Q: The target is a Fic family protein from Pseudomonadota, possibly just one domain: MEWGHFRGEGEETSYTPDVSLGEHGRYTPLATVAGAPELNRVFARGLQALQNEVQQPFEKAAAFFLFGALQQFFFDGNKRTSRFMMNGFLMSAGIDAISVPAAKAHEFNDNMIRFYLDKDATEMMALLINCHPDAEKIQKATPRE

The starting design is a 74-residue minibinder: MSLREEYESLSPSERRNVRRFFRFMLQALKARHGEDSPEVRRFLALKRFMVEQEGLSLEEWERLEAEDEAEERQ

Folding the sequences together gives this model.
């Protein structure tokens, strides 16, 4: 039977949501295809990679957020859904939720554009760490290579 | 903001997306590691924690998941 509703697993099988990068163009994720075979494979592989290669809880949760935003598993709400999951993972590990204040919204957007264009999460990770109410504790717990 | 408040701010569609992530994660972990694996048990503990932080019981959550699945079969 059908699994959940990754784009392509329901009635709409041809619309691919893309992300505006403003003056930098657009980011286009994997094409929507009936049955979502590649999205399901990518999800399973991504989850395995996070389990095996990312050990610090903060980094793992933030990487899941970026993974969800990059892959666009759903037709809509991908960033809010992925952010919610990130915060749940943080809290389950005893780490308070992250809130990005309105004053940093432009920086957040710029760092997301950098990530979409260059696949470089360095600045986004730093921003998420600095937005956390216990930033000093998290920096000690994050095992930067 | 609490996880309950964040969950309450999501639209019904976004809440369905969250439920789909839980369903996909559980299925992927079962397929990879086996149903009785430590990985699956840890995920189920995480799921219970998050659901309760959202203000729901696990029973209510799983009822909603079952409703989602039934609608998918139509």
């Amino acid at each position: 039977m059908e699994w959940g509703h990754f784009r392509g697993e329901g009635e709409e099988t041809s619309y691919t949501p893309d992300v505006s990068l403003g003056e930098h163009g657009r980011y286009t994720p994997l094409a929507t295809v009936a049955g979502a075979p590649e999205l399901n494979r990518v999800f399973a592989r991504g989850l395995q990679a996070l389990q095996n290669e990312v050990q610090q809880p903060f980094e793992k949760a933030a990487a899941f957020f970026l993974f969800g935003a990059l892959q666009q598993f759903f037709f809509d709400g991908n960033k809010r859904t992925s952010r919610f999951m990130m915060n749940g993972f943080l809290m389950s590990a005893g780490i308070d939720a992250i809130s990005v204040p309105a004053a940093k919204a432009h920086e957040f957007n710029d760092n997301m554009i950098r990530f979409y264009l260059d696949k470089d999460a360095t600045e986004m990770m730093a921003l998420l760490i600095n937005c956390h109410p216990d930033a000093e504790k998290i920096q000690k717990a994050t095992p930067r290579e | 903001m609490s996880l309950r408040e964040e969950y309450e701010s999501l639209s019904p569609s976004e809440r369905r997306n969250v439920r789909r992530f839980f369903r996909f994660m559980l299925q992927a972990l079962k397929a990879r590691h086996g149903e009785d694996s430590p990985e699956v048990r840890r995920f189920l503990a995480l799921k219970r924690f998050m659901v309760e932080q959202e203000g729901l019981s696990l029973e209510e959550w799983e009822r909603l998941e079952a409703e989602d699945e039934a609608e998918e079969r139509q």

Where do they meet?

A: Binder helix 2 lays Phe21 and Met25 into a hydrophobic patch that includes target Phe43, Phe64 and Met85. Helices 1 and 3 flank it, around target Arg80 to Ser92. All structures and binding outcomes here come from computation, not measurement.

Q: What does Glu39Lys do in binder helix 3?

A: Predicted binding is essentially unchanged. Glu39 grazes target Gln51, while lysine hydrogen-bonds to target Asn52, to no evident benefit. The parent sequence stays.

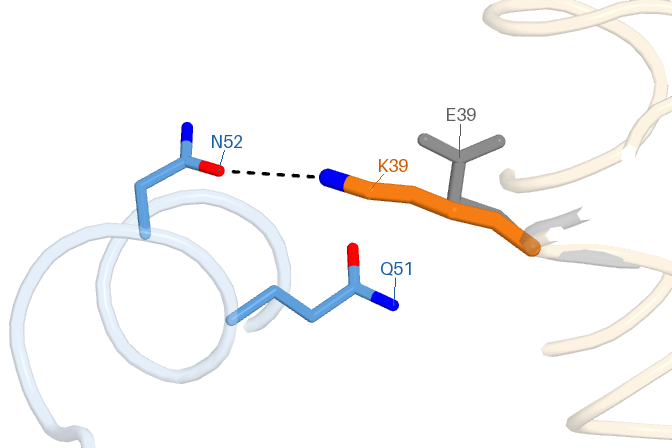
Glu39Lys near Gln51 and Asn52, with the old side chain gray, the new one orange and target residues blue. The close-ups each come from a single predicted structure, whose polar contacts are dashed; some don't hold up in repeat predictions, and the text doesn't count them.

Q: And Met25Arg/Phe49Tyr?

A: Predicted binding is greatly reduced, with no reliable pose. Met25 sits among target Phe43, Leu47, Phe64, Met85 and Phe89, and Phe49 rests on target Met91 and Ser92. Burying arginine's charge is the likelier problem, though the mutations aren't separated.

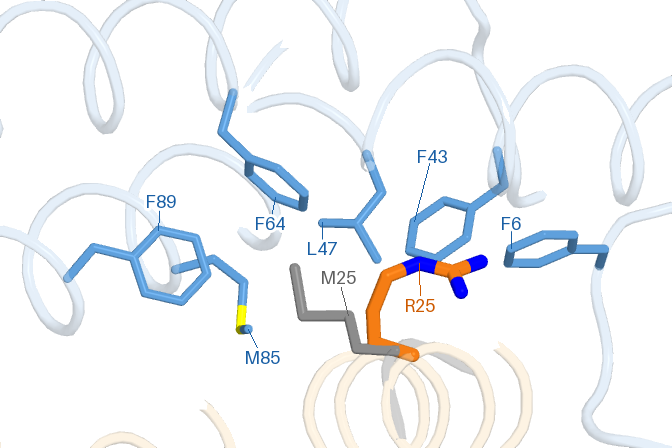
Met25Arg, overlaid on the parent's pose, among target Phe43, Leu47, Phe64 and Met85.

Q: How about Tyr7Leu/Glu14Asp?

A: This is expected to hurt. Leu7 still meets target Phe84, and Asp14 keeps the salt bridge to target Arg80 but loses glutamate's packing against it. Binder Ser9 also loses its backbone hydrogen bond there, so shorter side chains may fit less snugly.

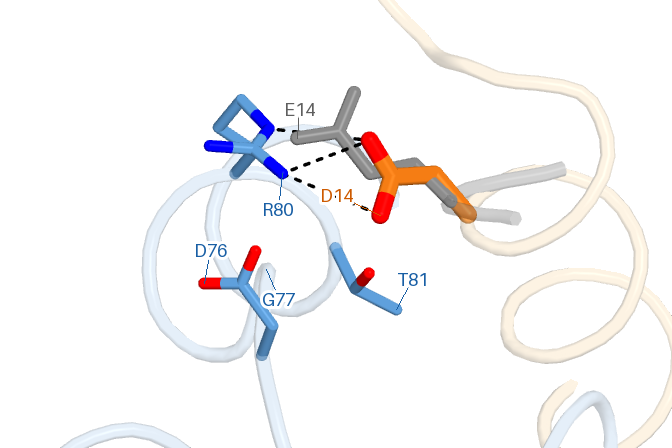
Glu14Asp beside target Arg80 and Thr81.

Q: What happens with Met50Lys?

A: It is predicted to bind far worse, and no dependable pose emerges. Met50, in helix 3, covers target Met85, Gly88 and Phe89, a nonpolar surface that probably cannot accommodate a charge.

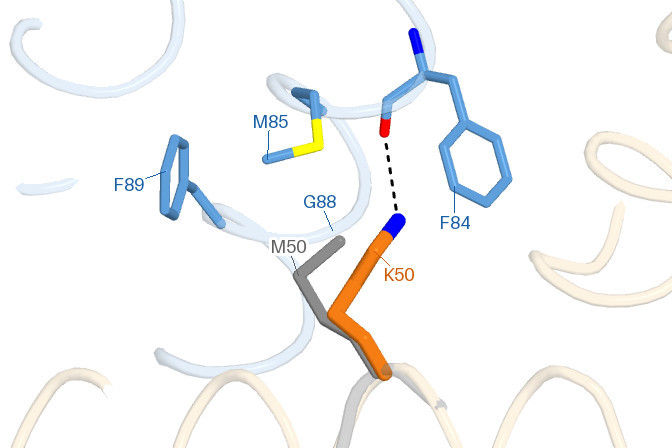
Met50Lys near target Met85, Gly88 and Phe89.

Q: And Arg32Gln, in helix 2?

A: Predicted binding is improved. Like arginine, glutamine lies against target Gln48, but it adds a hydrogen bond to the backbone of target Ala44. A neutral amide seems to suit this polar rim. The variant becomes the parent sequence.

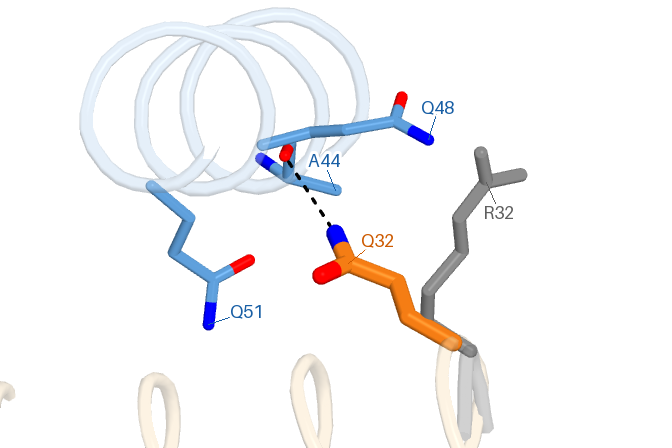
Arg32Gln with target Ala44, Gln48 and Gln51.

Q: What about Met50Val/Glu72Lys?

A: Predicted binding holds about level, so neither is kept. Valine retains target Gly88 and trades Phe89 for Phe84, while residue 72 touches target His5 with either charge. Position 50 apparently tolerates a smaller side chain that stays nonpolar.

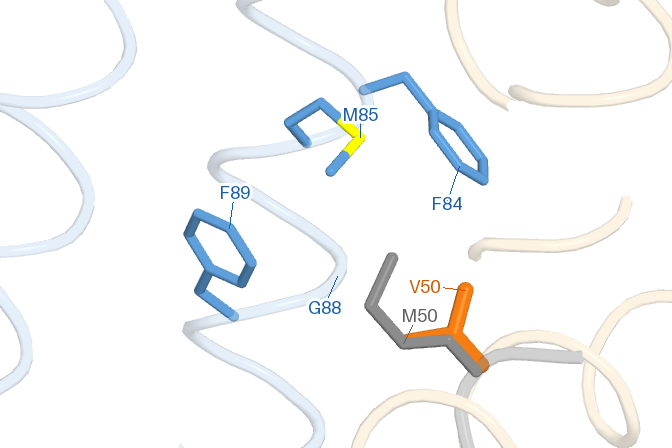
Met50Val near target Phe84, Gly88 and Phe89.

Q: How does Val18Trp/Phe24Tyr fare?

A: It is expected to hurt badly. Trp18 extends from target Phe84 to Thr81 and Met85, but Tyr24 loses target Phe6, and binder Asn17 loses its hydrogen bond to the target Asp76 backbone. The extra bulk may unseat helix 2.

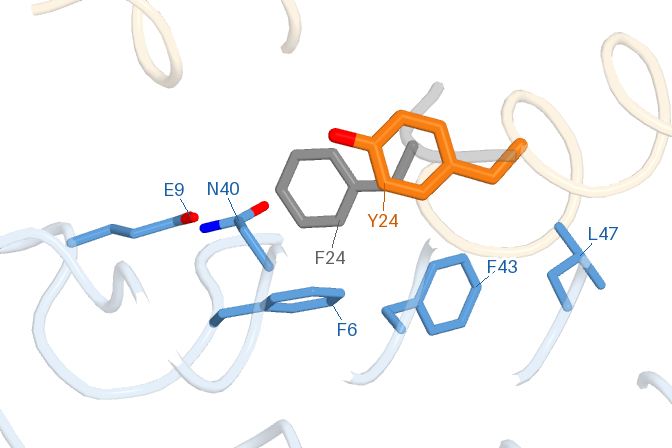
Phe24Tyr near target Phe6 and Phe43.

Q: And Leu10Phe/Gln32Asn?

A: Predicted binding barely moves, and the parent sequence stands. In the loop after helix 1, Phe10 covers target Arg80 and Phe84 as leucine does. The pose shifts, and Asn32 hydrogen-bonds to target Gln51 instead of Ala44. Both keep similar chemistry, which may explain the tolerance.

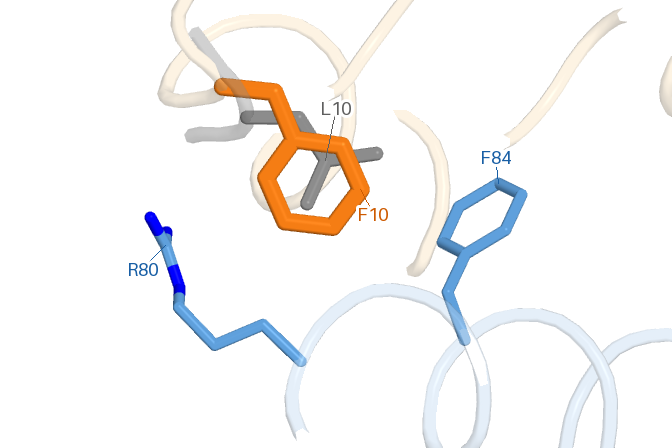
Leu10Phe against target Arg80 and Phe84.

Q: What comes of Leu3Thr/Arg20Lys?

A: The pair is expected to help and is carried forward. Thr3 keeps target Phe84 and Met91 but releases Asn87 and Gly88. Lys20 keeps the salt bridge to target Glu9 and the packing on Phe6 and Phe74, giving up Gly4 and His5. Binder Met1 gains a backbone hydrogen bond to target Ser99, but the contacts don't clearly explain the improvement.

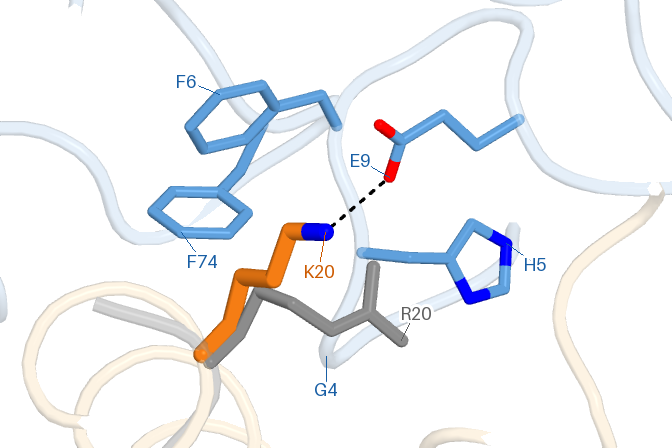
Arg20Lys among target Phe6, Glu9 and Phe74.

Q: And Gln32Glu/Arg42Asn?

A: Predicted binding is sharply reduced. In this parent, Gln32 touches target Gln51 and hydrogen-bonds to Asn52, whereas glutamate bonds to Gln48. Asn42, in helix 3, loses arginine's faint contact with target Ser92. Both mutations make the binder more negative, which may disfavor binding to this acidic target.

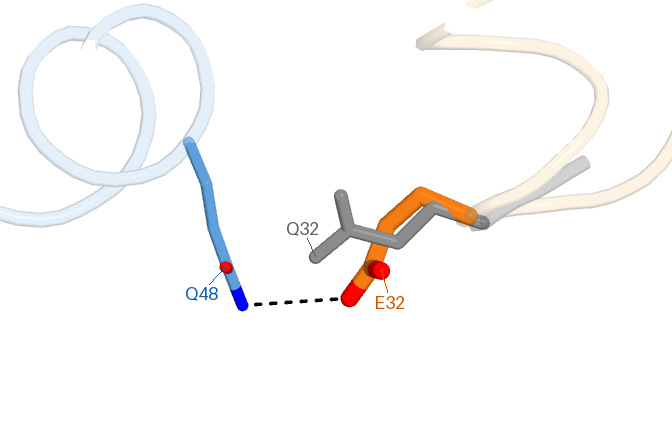
Gln32Glu beside target Gln48, with the old binder overlaid on the new pose.

Q: What does Asn17Ala do?

A: The variant is predicted to bind much worse. Asn17, in helix 2, hydrogen-bonds to target Thr81 and the backbones of Gly4 and Asp76. Alanine only touches target Phe74, so those bonds probably form an important anchor.

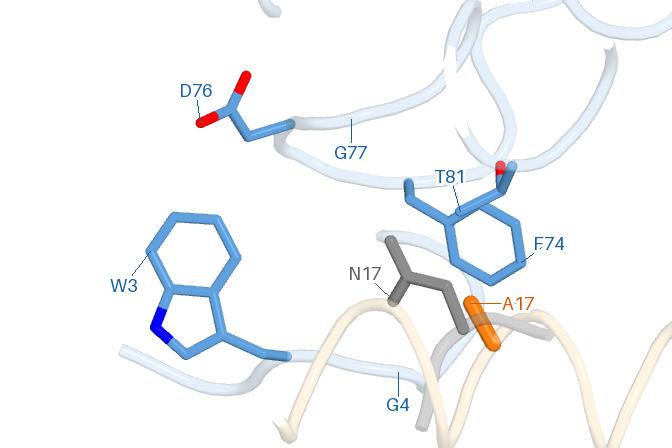
Asn17Ala near target Gly4, Phe74, Asp76 and Thr81.

Q: How about Lys20Glu/Glu39Pro?

A: Predicted binding is heavily reduced, leaving no trustworthy pose. Glutamate would face target Glu9 with a like charge where lysine forms a salt bridge. Glu39 has no stable target contact, but proline could distort helix 3, so either may be responsible.

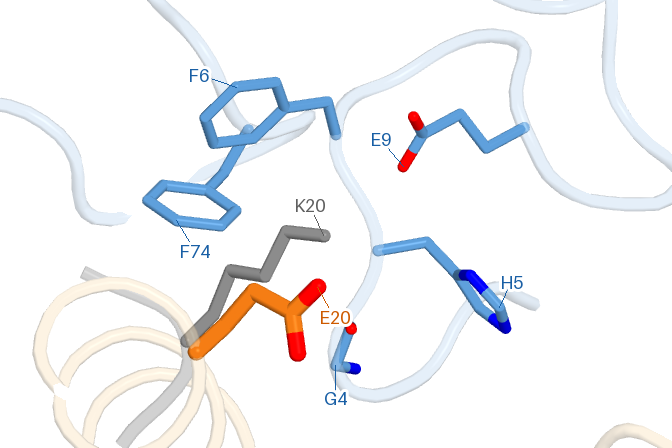
Lys20Glu near target Phe6, Glu9 and Phe74.

Q: And Glu6Trp/Ser9Trp, in helix 1?

A: They are expected to hurt. Trp6 lies on target Phe84 and Asn87 but lacks glutamate's hydrogen bonds to both. Trp9 merely keeps serine's backbone bond to target Arg80. Added bulk seems a poor substitute for polar pairing here.

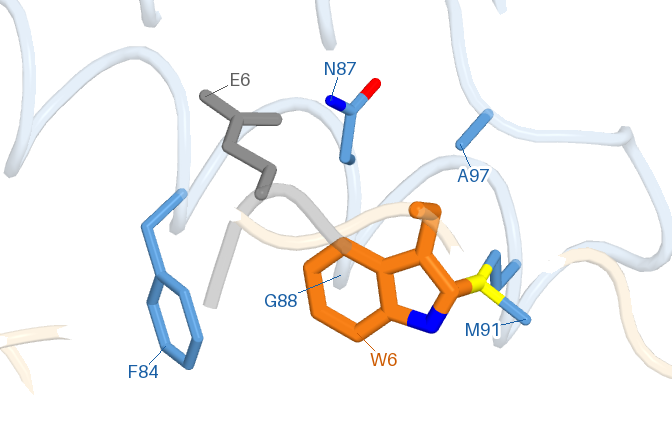
Glu6Trp near target Phe84 and Asn87, with the old binder overlaid on the new pose.

Q: What of Arg23Met/Arg42Trp?

A: This is predicted to bind far worse. Residue 23 makes no lasting target contact either way. Trp42 spreads over target Gly88, Met91 and Ser92, which arginine hardly reaches, while binder Ser13 and Glu14 lose target Trp3. Crowding or the lost positive charge could be the cause.

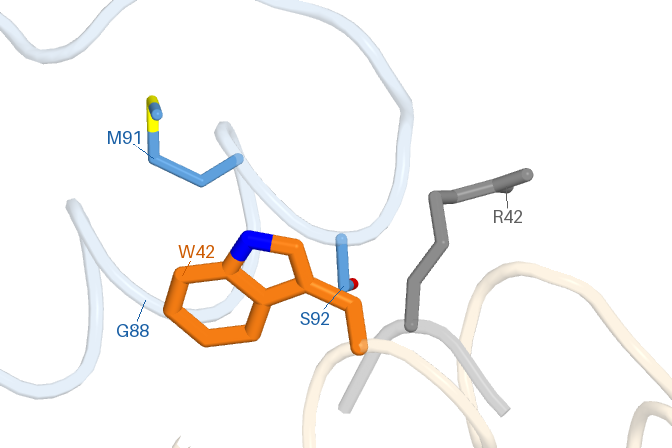
Arg42Trp against target Gly88, Met91 and Ser92, with the old binder overlaid on the new pose.

Q: And Glu6Gln/Arg16His?

A: Predicted binding is reduced. Gln6 keeps the hydrogen bond to target Asn87 and adds one to the Ile98 backbone, but leaves Arg83 and Phe84. His16 preserves arginine's contacts with target Trp3 and adds Gly4. Losing the acid beside Arg83 is a plausible, unisolated cause.

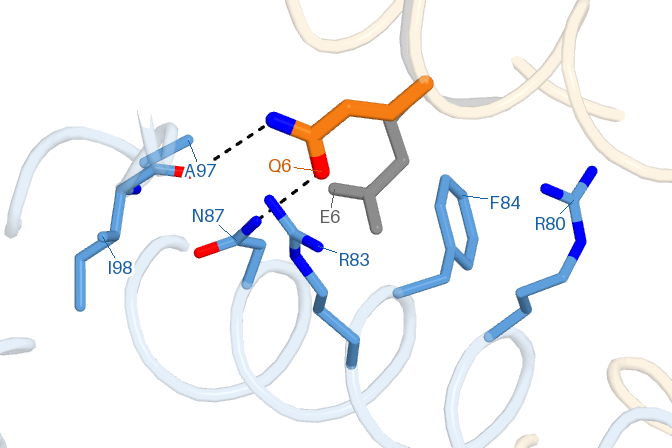
Glu6Gln near target Arg83, Phe84, Asn87 and Ile98.

Q: What happens with Asn17Gln/Ala45Gly?

A: It is predicted to bind better and becomes the parent sequence. Gln17 still packs against target Phe74 and Thr81 and bonds to the Asp76 backbone, though the bonds to Gly4 and Thr81 go. Gly45, in helix 3, brushes target Met91, which alanine doesn't. The contacts leave the gain unexplained.

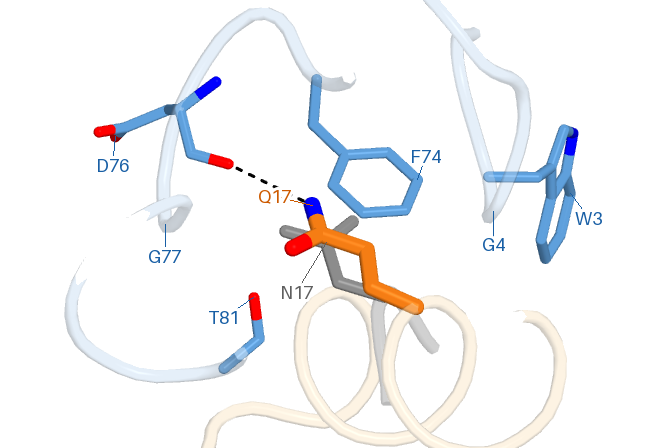
Asn17Gln near target Phe74, Asp76 and Thr81.

Q: And Leu10Phe/Ala28Lys?

A: These are expected to hurt considerably. Phe10 adds target Thr81 to leucine's contacts, Lys28 moves from target Leu47 to Ala44, and binder Glu6 loses its hydrogen bonds. Since Phe10 is tolerated in an earlier trial, suspicion falls on lysine at the hydrophobic patch's edge, though the background differs.

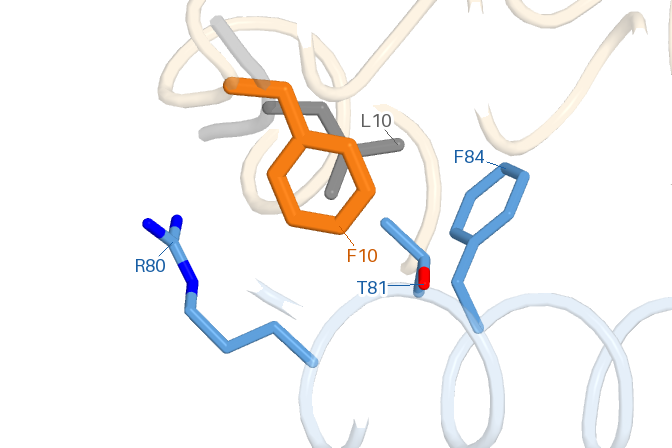
Leu10Phe with target Arg80, Thr81 and Phe84.

Q: Which design comes out best?

A: The one carrying Leu3Thr/Asn17Gln/Arg20Lys/Arg32Gln/Ala45Gly, predicted to bind far better than the start, with a confidently modelled interface: MSTREEYESLSPSERRQVRKFFRFMLQALKAQHGEDSPEVRRFLGLKRFMVEQEGLSLEEWERLEAEDEAEERQ

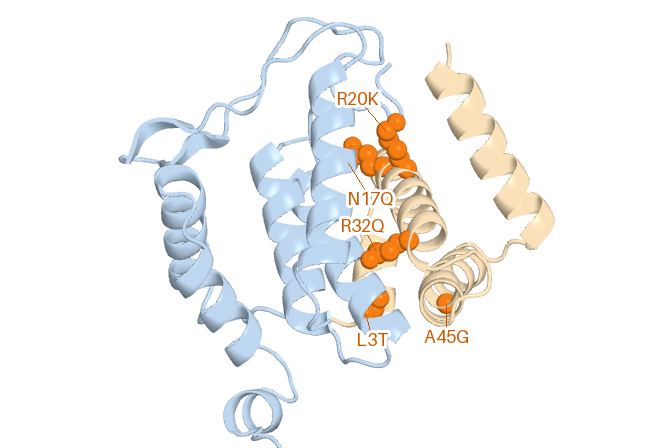
The final complex, target pale blue and binder pale orange, with side chains that differ from the start as orange spheres.

Q: What does this target want from a binder?

A: The predictions favor a nonpolar center: binder Phe21, Phe24 and Met25 in the patch around target Phe43 and Phe64, and Val18 and a hydrophobic residue 50 against target Phe84. Around it they favor an amide at binder position 17 for the target Asp76 backbone, another at 32 near target Gln51, a positive residue 20 facing target Glu9, and glutamates at 6 and 14 beside target Arg83 and Arg80.

They disfavor lysine at binder position 50 and alanine at 17. Less certainly, because the mutations come in pairs, they argue against charge at 25 or 28, acids at 20 or 32, and tryptophan at 6, 18 or 42.